User: One helical aspartate lies amid the contacts between this nanobody and its target, a barstar (barnase inhibitor) domain-containing protein from Streptomycetaceae.

Target: MTHSERDGELTVDLRGAAVGTLEDFWDAVAAPCALPGWFGRNLDAWADALNGGGVSAVVDGHTLVVHADRRGLFAGDRPEARALAAVFEEGRHRLVVHPEGG

Starting nanobody: QVQLQESGGGLVQPGGSLRLSCAASGFTFSDAHMSWVRQAPGEGREWVSSITAGGGRTFYAKSVKGRFTIARDNVKNTLYLLMDSLKSDDTAVYYCAKRLRDGGQLDFSWGQGTQVTVSS

Co-folded model of the target and the binder:
């Protein structure tokens, strides 16, 4: 997992990382997104951070782009992964799930 | 300077209801994203709920969704938390919180809190 900042975008690259659950996802994005210790670790809390604002200055100040593989949490059509994607689709931040094997 | 004053806490039996209020001054309330956060004794702070400046979006922690309702009155500069179906796990000091937007330093301004105690 890596992350970088350029041109108002914050890129968090989860390809190759072991992200099997929403809990793993929260763990993976906490540091790059500077999520506070009181972050609620559910889809509403994520929607609050991404689309409501006022949770993280890093997220508020950037367009977040998360890259993931179509495996683990994002394999198949898991309902929690669809719900997570829907949060990104509500606003300016992007989740990019890359095809298997490329 | 930001001033937040919580009220409405108290002792209630399980299944009971309370309405918390937060009177806000020292900032443009209608421009501010507002949150309720709680802290049980010996534990870290736990986010409860948030509401956008205009009131168009609300957000809830899993543990309270369906039982608590956040609301705001931008004329009276007051934030509310309507709590129904209270459980012992809801016992905590509840804080009204305002995010500081300027500069890129993340900060919360807190009130003094109001105690909610749920016990039989």
């Amino acid at each position: 997992m890596t992350h970088s900042e350029r041109d108002g975008e914050l890129t968090v690259d989860l390809r190759g990382a072991a992200v099997g659950t929403l809990e793993d996802f929260w763990d993976a994005v906490a540091a790059p997104c500077a999520l506070p210790g009181w972050f609620g670790r559910n889809l509403d809390a994520w929607a609050d951070a991404l689309n409501g604002g006022g949770v993280s200055a890093v997220v508020d100040g950037h367009t977040l782009v998360v890259h993931a593989d179509r495996r683990g949490l994002f394999a198949g059509d898991r309902p929690e992964a669809r719900a997570l994607a829907a949060v990104f689709e509500e606003g300016r931040h992007r989740l990019v799930v890359h095809p298997e094997g490329g | 300077q930001v001033q937040l004053q919580e009220s409405g806490g108290g002792l209630v039996q399980p299944g009971g209801s309370l309405r918390l209020s937060c009177a806000a001054s020292g900032f443009t309330f209608s421009d501010a994203h507002m949150s309720w956060v709680r802290q049980a004794p010996g534990e870290g702070r736990e986010w409860v709920s948030s509401i956008t400046a205009g009131g168009g979006r609300t957000f809830y922690a899993k543990s309270v969704k369906g039982r608590f309702t956040i609301a705001r009155d931008n004329v009276k500069n007051t934030l509310y938390l309507l709590m129904d179906s209270l459980k012992s796990d809801d016992t905590a000091v509840y804080y009204c919180a305002k995010r500081l937007r300027d500069g890129g330093q993340l900060d919360f301004s807190w009130g003094q809190g109001t105690q909610v105690t749920v016990s039989s």

How does the binder meet that residue?

Expert: All structures and binding effects here are computed, not measured. Numbering is sequential along each chain and follows no antibody scheme.

The aspartate is target D48. Binder H33 in CDR1 and S50 in CDR2 hydrogen-bond to it, while W47 and F59 rest against it. Binder R57 and K65 form salt bridges with target E90 and D44, respectively. In CDR3, R99, L106 and F108 meet the target's loops at G54, V55 and W38.

User: Call the best design so far the parent, and compare each binder mutant with it. What does T52F do?

Expert: T52F is predicted to strengthen binding. The threonine in CDR2 has no stable contact, whereas phenylalanine lies against target D48, N51 and G52. Its ring probably covers surface that the shorter side chain cannot reach, including the exposed glycine backbone. Binder K65 and R99 lose some packing, but this mutant becomes the parent.

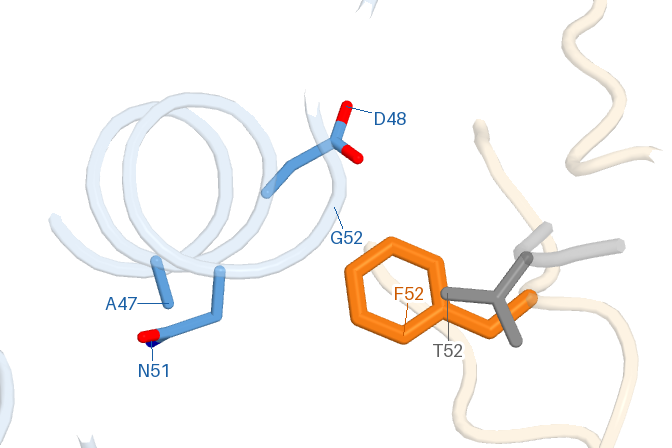
T52F beside target D48, N51 and G52, with the old side chain gray, the new one orange and target residues blue. The close-ups each come from a single predicted structure, whose polar contacts are dashed; only those that persist from model to model count as bonds in the text.

User: What about R99Q/R101Y/G103E in CDR3?

Expert: The calculation strongly disfavors it. Parent R99 forms a salt bridge with target D48 and a hydrogen bond to the G53 backbone, while binder R101 and G103 only graze the target. The mutant has no reliable pose. Losing the charge that pairs with D48 is a plausible cause, though the changes are not separated.

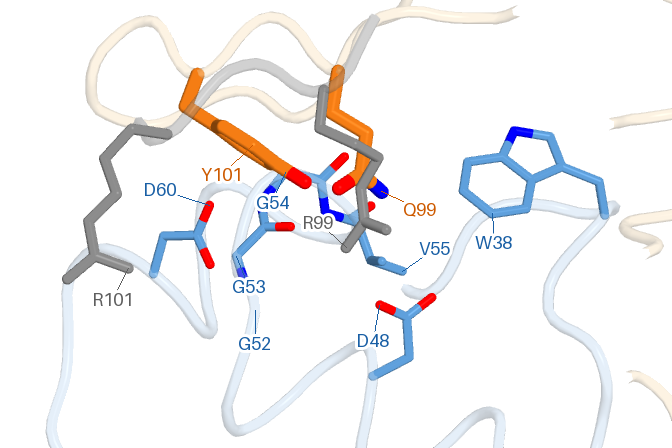
R99Q and R101Y laid onto the parent's pose, near target D48, G53 and D60.

User: And F52K/R57N in CDR2?

Expert: Affinity is expected to be greatly reduced, and no dependable complex emerges. Lysine replaces the ring covering target N51 and G52, and asparagine cannot keep R57's salt bridge to target E90. Either loss could matter.

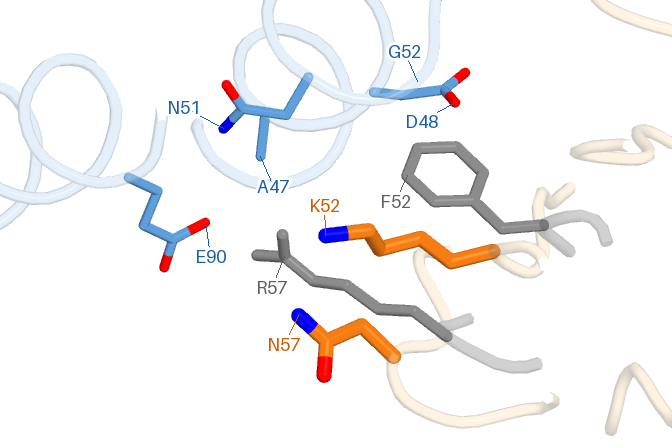
F52K/R57N with target D48, N51, G52 and E90.

User: How does R57W/L100D fare?

Expert: It is predicted to weaken binding sharply. Tryptophan removes the charge facing target E90. In CDR3, L100 only skims target G53, G54 and D60, but an aspartate there might be repelled by this acidic surface. The mutant's placement is too uncertain to confirm that.

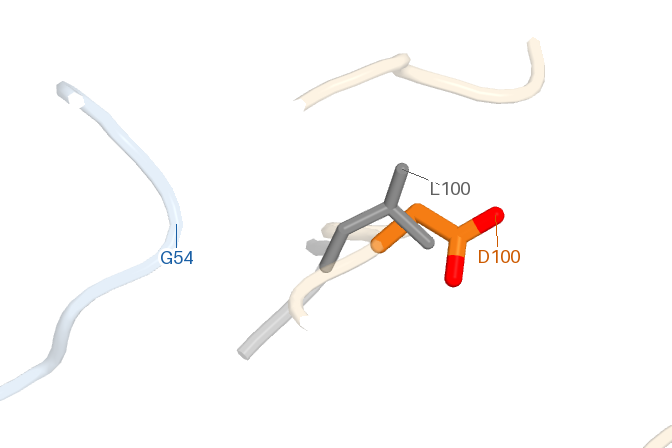
L100D beside target G54.

User: What happens with R57K/L100K?

Expert: Predicted binding is about unchanged. K57 keeps the salt bridge to target E90, suggesting that either positive side chain can serve, and K100 stays peripheral, just brushing target G54. Binder R99 gains a hydrogen bond to the target backbone while H33 loses one. The parent remains T52F.

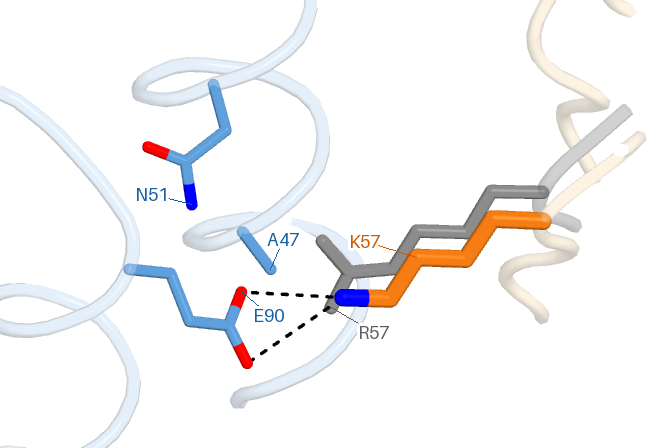
R57K with target A47, N51 and E90.

User: What does F59R do on its own?

Expert: It is expected to reduce affinity greatly. F59, in CDR2, sits against target D44, A47 and D48. Arginine might seem suited to those acids, yet the mutant cannot be placed with confidence. This spot may need nonpolar packing more than another charge.

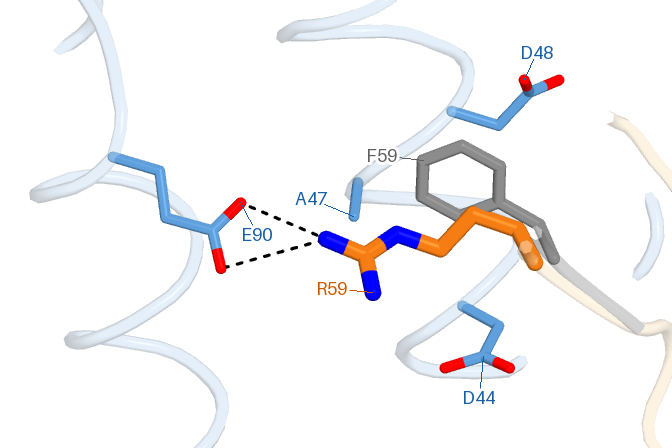
F59R near target D44, A47, D48 and E90.

User: How about R57L/L100N/L106Q?

Expert: This mutant is heavily disfavored by the calculation, with no trustworthy pose. Both CDR3 leucines make only glancing contact around target G54 in the parent. That casts suspicion on losing R57's salt bridge to target E90, although the polar replacements could contribute.

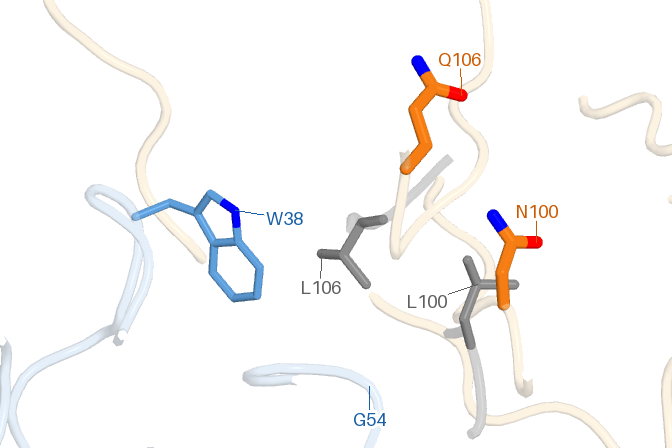
L106Q and L100N laid onto the parent's pose, with target W38 and G54.

User: And F52R/D102Y/L106P?

Expert: Binding is predicted to weaken greatly, and the binder's position is unresolved. Arginine gives up the phenyl ring over target D48, N51 and G52. Binder D102 and L106 hardly reach the target, but proline restricts the backbone and could reshape CDR3.

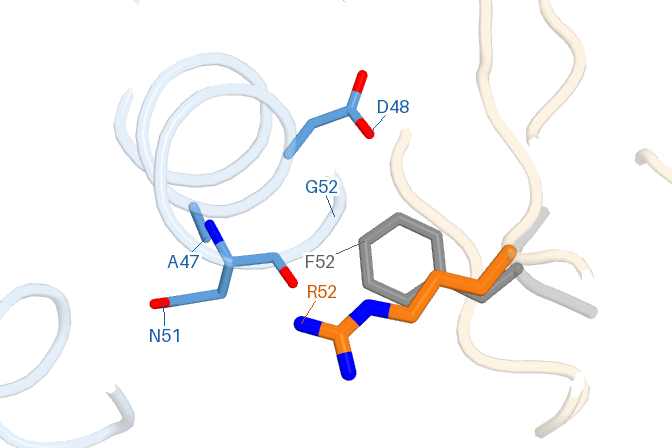
F52R beside target D48, N51 and G52.

User: What about F59H?

Expert: The calculation strongly disfavors it and yields no convincing complex. Histidine retains a ring but is more polar than phenylalanine. Together with F59R, this suggests that the patch at target D44, A47 and D48 prefers a nonpolar partner at position 59.

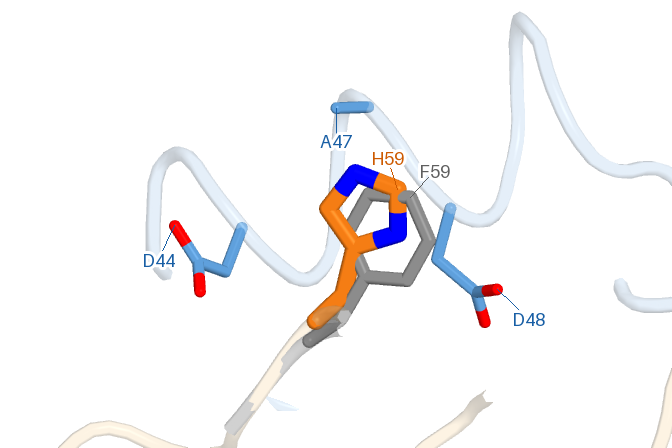
F59H against target D44, A47 and D48.

User: What comes of L100S/R101T/F108V?

Expert: These CDR3 changes are expected to enhance affinity. F108 has no lasting contact in the parent, whereas V108 meets target G54. Positions 100 and 101 still touch only lightly. Binder L106 now settles against target G54 and V55, and R99 adds a hydrogen bond to the target's D48 backbone. Smaller side chains may let the loop fit more closely, though no single change can take the credit. All three carry forward with T52F.

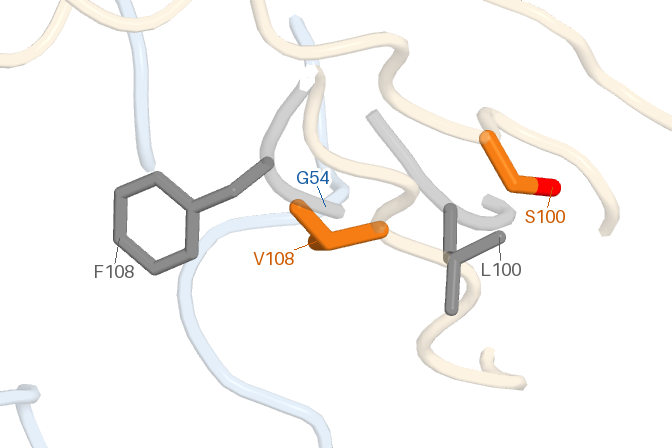
L100S and F108V around target G54.

User: How does S50T/F52Y/G104L compare?

Expert: It is predicted to weaken binding severely, leaving no reliable pose. Parent S50 hydrogen-bonds to target D48 and F52 lies against the same residue, so an added methyl or hydroxyl could crowd that region. G104 skirts target A57, D60 and G61, and leucine there may restrict CDR3.

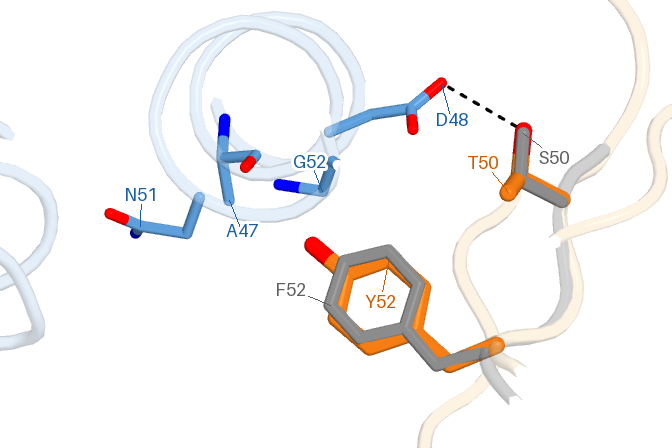
F52Y and S50T with target A47, D48, N51 and G52.

User: And F59Y/R99T?

Expert: Greatly reduced affinity is expected. Threonine cannot reproduce R99's salt bridge to target D48 and is probably too short to reach the G53 backbone. Tyrosine adds a polar hydroxyl to the ring beside target D44 and A47. With no credible complex, the contacts cannot show which matters more.

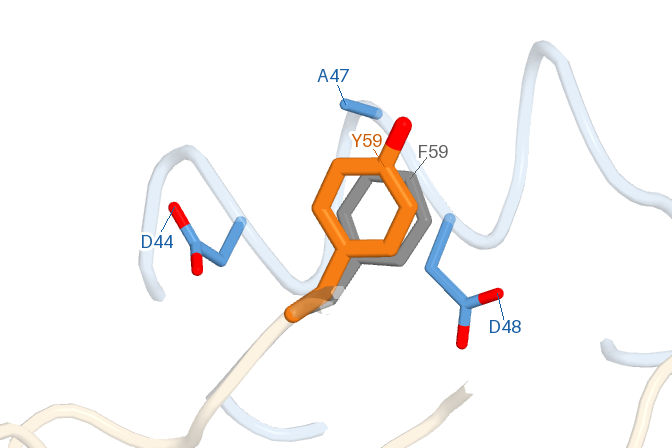
F59Y laid onto the parent's pose, beside target D44, A47 and D48.

User: What does T58Y/T101D do?

Expert: It is strongly disfavored by the calculation. Position 58 in CDR2 grazes target D44 either way. D101 loses threonine's faint contact with target G52, and binder L106 stops packing against target G54. These small shifts do not explain so large an effect, though the added negative charge may suit this acidic target poorly.

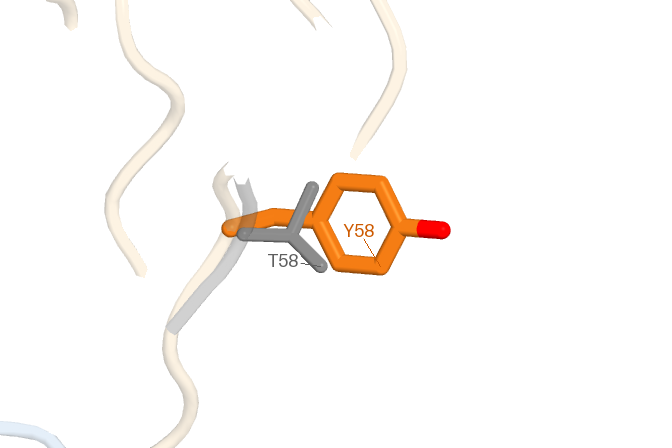
T58Y, with no target residue close enough to be drawn.

User: What about H33N/F59V?

Expert: The pair is favored by the calculation. H33 rests against target G52 in the parent, whereas N33 hydrogen-bonds to the backbone of G52 and G53, a natural role for an amide. V59 stays nonpolar and keeps contact with target D44 and D48, giving up A47.

CDR3 also adjusts: T101 now lies against target G54 and A57 and hydrogen-bonds to D60, while R99 loses its bond to the D48 backbone and L106 loses some packing. Either change could drive the gain, and both join the parent.

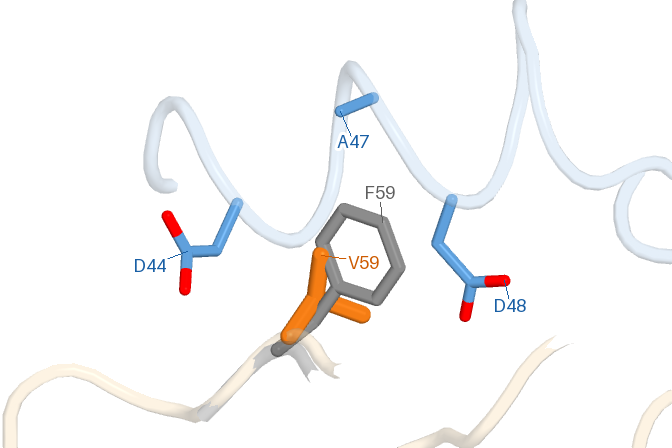
F59V beside target D44, A47 and D48.

User: How does V108I fare?

Expert: It is predicted to weaken binding. V108 only brushes target W38 in this parent, and isoleucine makes fuller contact. Binder W47 also gains a hydrogen bond to target D48. However, N33 loses its bond to target G53, and T101 its packing on target G54. The extra bulk may nudge the binder away from that glycine loop.

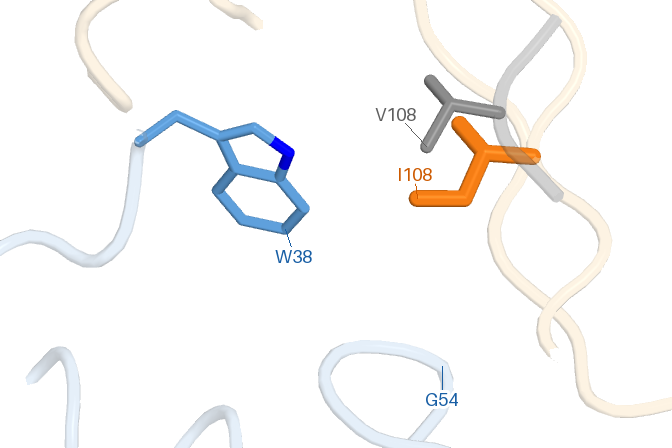
V108I with target W38 and G54.

User: And R57S/V59F/L106P?

Expert: This is expected to reduce affinity sharply, and the nanobody adopts a different pose. Position 57 trades its salt bridge with target E90 for contacts at A17 and A18. F59 meets target L14, A17, V19 and A28, and P106 loses leucine's hold on target P36 and V55. The new contacts probably reflect a loss of fit at the original site.

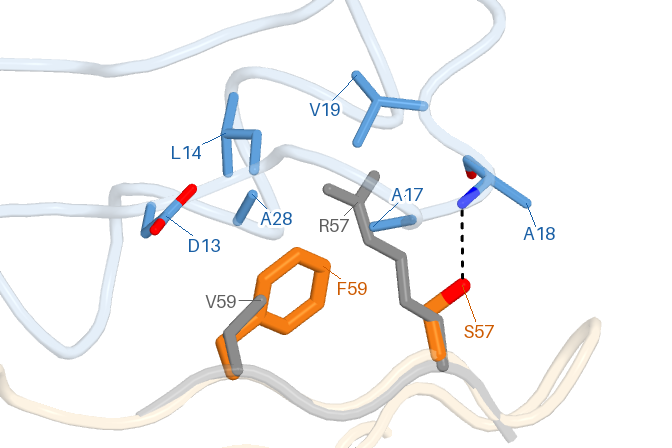
V59F and R57S near target L14, A17, A18, V19 and A28, with the parent laid onto the new pose.

User: What does R99K do alone?

Expert: Binding is predicted to weaken greatly. Lysine keeps the salt bridge to target D48 and the hydrogen bond to G53, but packs against G53 instead of W38 and G54. Binder N33 and T101 also lose contacts with the glycine loop. Charge alone seems insufficient, and arginine's broad, flat guanidinium group may help organize this region.

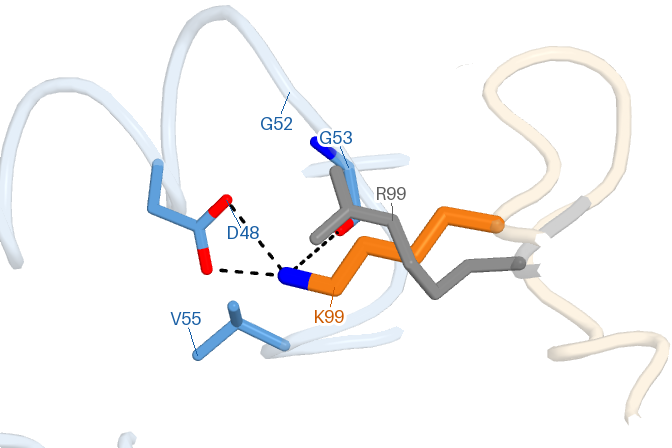
R99K near target D48, G52, G53 and V55, with the parent laid onto the new pose.

User: What about V59H/R99K/Q105I?

Expert: The calculation heavily disfavors it. H59 touches target D44 but loses valine's contact with D48. K99 still pairs with D48 but leaves target W38, and I105 loses glutamine's slight contact with target A57. Since R99K alone carries a large predicted penalty, the other changes' share is unclear.

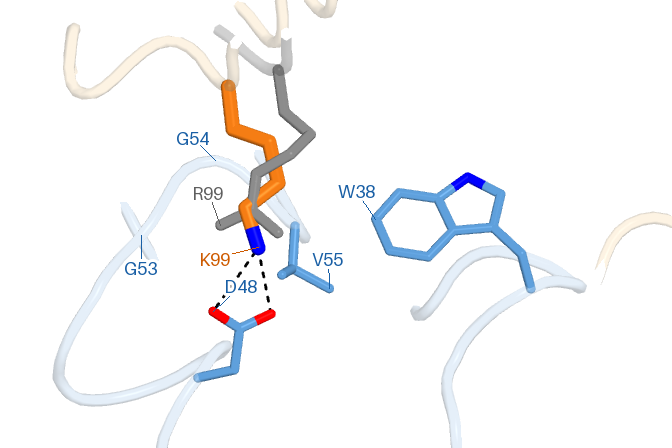
R99K with target W38, D48, G53 and G54.

User: And T101L?

Expert: It is expected to reduce affinity greatly. T101 fits against target G54, A57 and D60 and hydrogen-bonds to D60. Leucine has no hydroxyl and retains only the D60 packing. Despite some gains elsewhere, binder L106 loses target P36 and V55, and N33 loses its bond to target G53. A small hydrogen-bond donor appears to suit this spot.

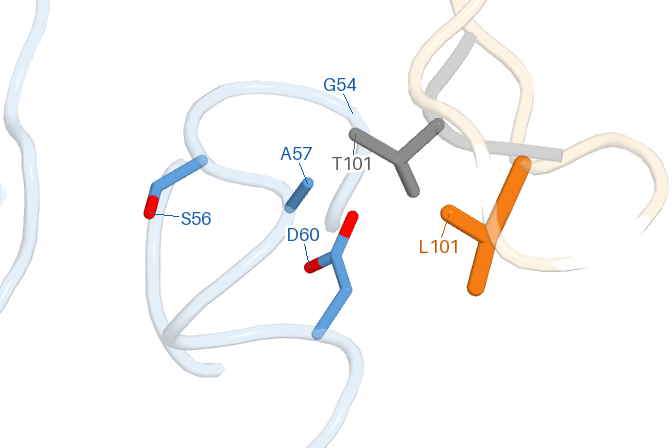
T101L beside target G54, S56, A57 and D60.

User: Which design comes out best, and what does this target want from a binder?

Expert: The best is H33N/T52F/F59V/L100S/R101T/F108V, predicted to bind far more strongly than the start, with a confidently modelled interface.

Its sequence: QVQLQESGGGLVQPGGSLRLSCAASGFTFSDANMSWVRQAPGEGREWVSSIFAGGGRTVYAKSVKGRFTIARDNVKNTLYLLMDSLKSDDTAVYYCAKRSTDGGQLDVSWGQGTQVTVSS

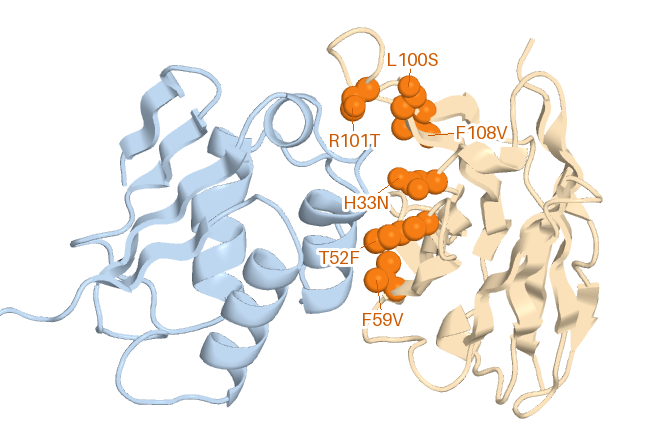
The whole final complex, with the target pale blue, the binder pale orange and side chains that differ from the start as orange spheres.

The predictions favor a binder that pairs with the target's acids while fitting closely around its glycine stretch. Target D48 takes a salt bridge from arginine at 99 and a hydrogen bond from S50. Target E90 pairs with arginine, or apparently lysine, at 57, and target D44 with binder K65 and the Y60 backbone. Compact polar side chains suit the rest of that surface: asparagine at 33 for the target's G52 and G53 backbone, and threonine at 101 for its D60.

For packing, they favor phenylalanine at 52 over target N51 and G52, and a nonpolar residue at 59, with valine working alongside N33. Framework W47 and W110 meet target W38, and L106 covers target P36 and V55.

The single changes argue against arginine or histidine at 59, lysine at 99, leucine at 101 and, less strongly, isoleucine at 108. The combined changes suggest, with less certainty, avoiding charged or hydroxyl-bearing replacements for F52, loss of the positive charge at 57, and new acids or proline in CDR3.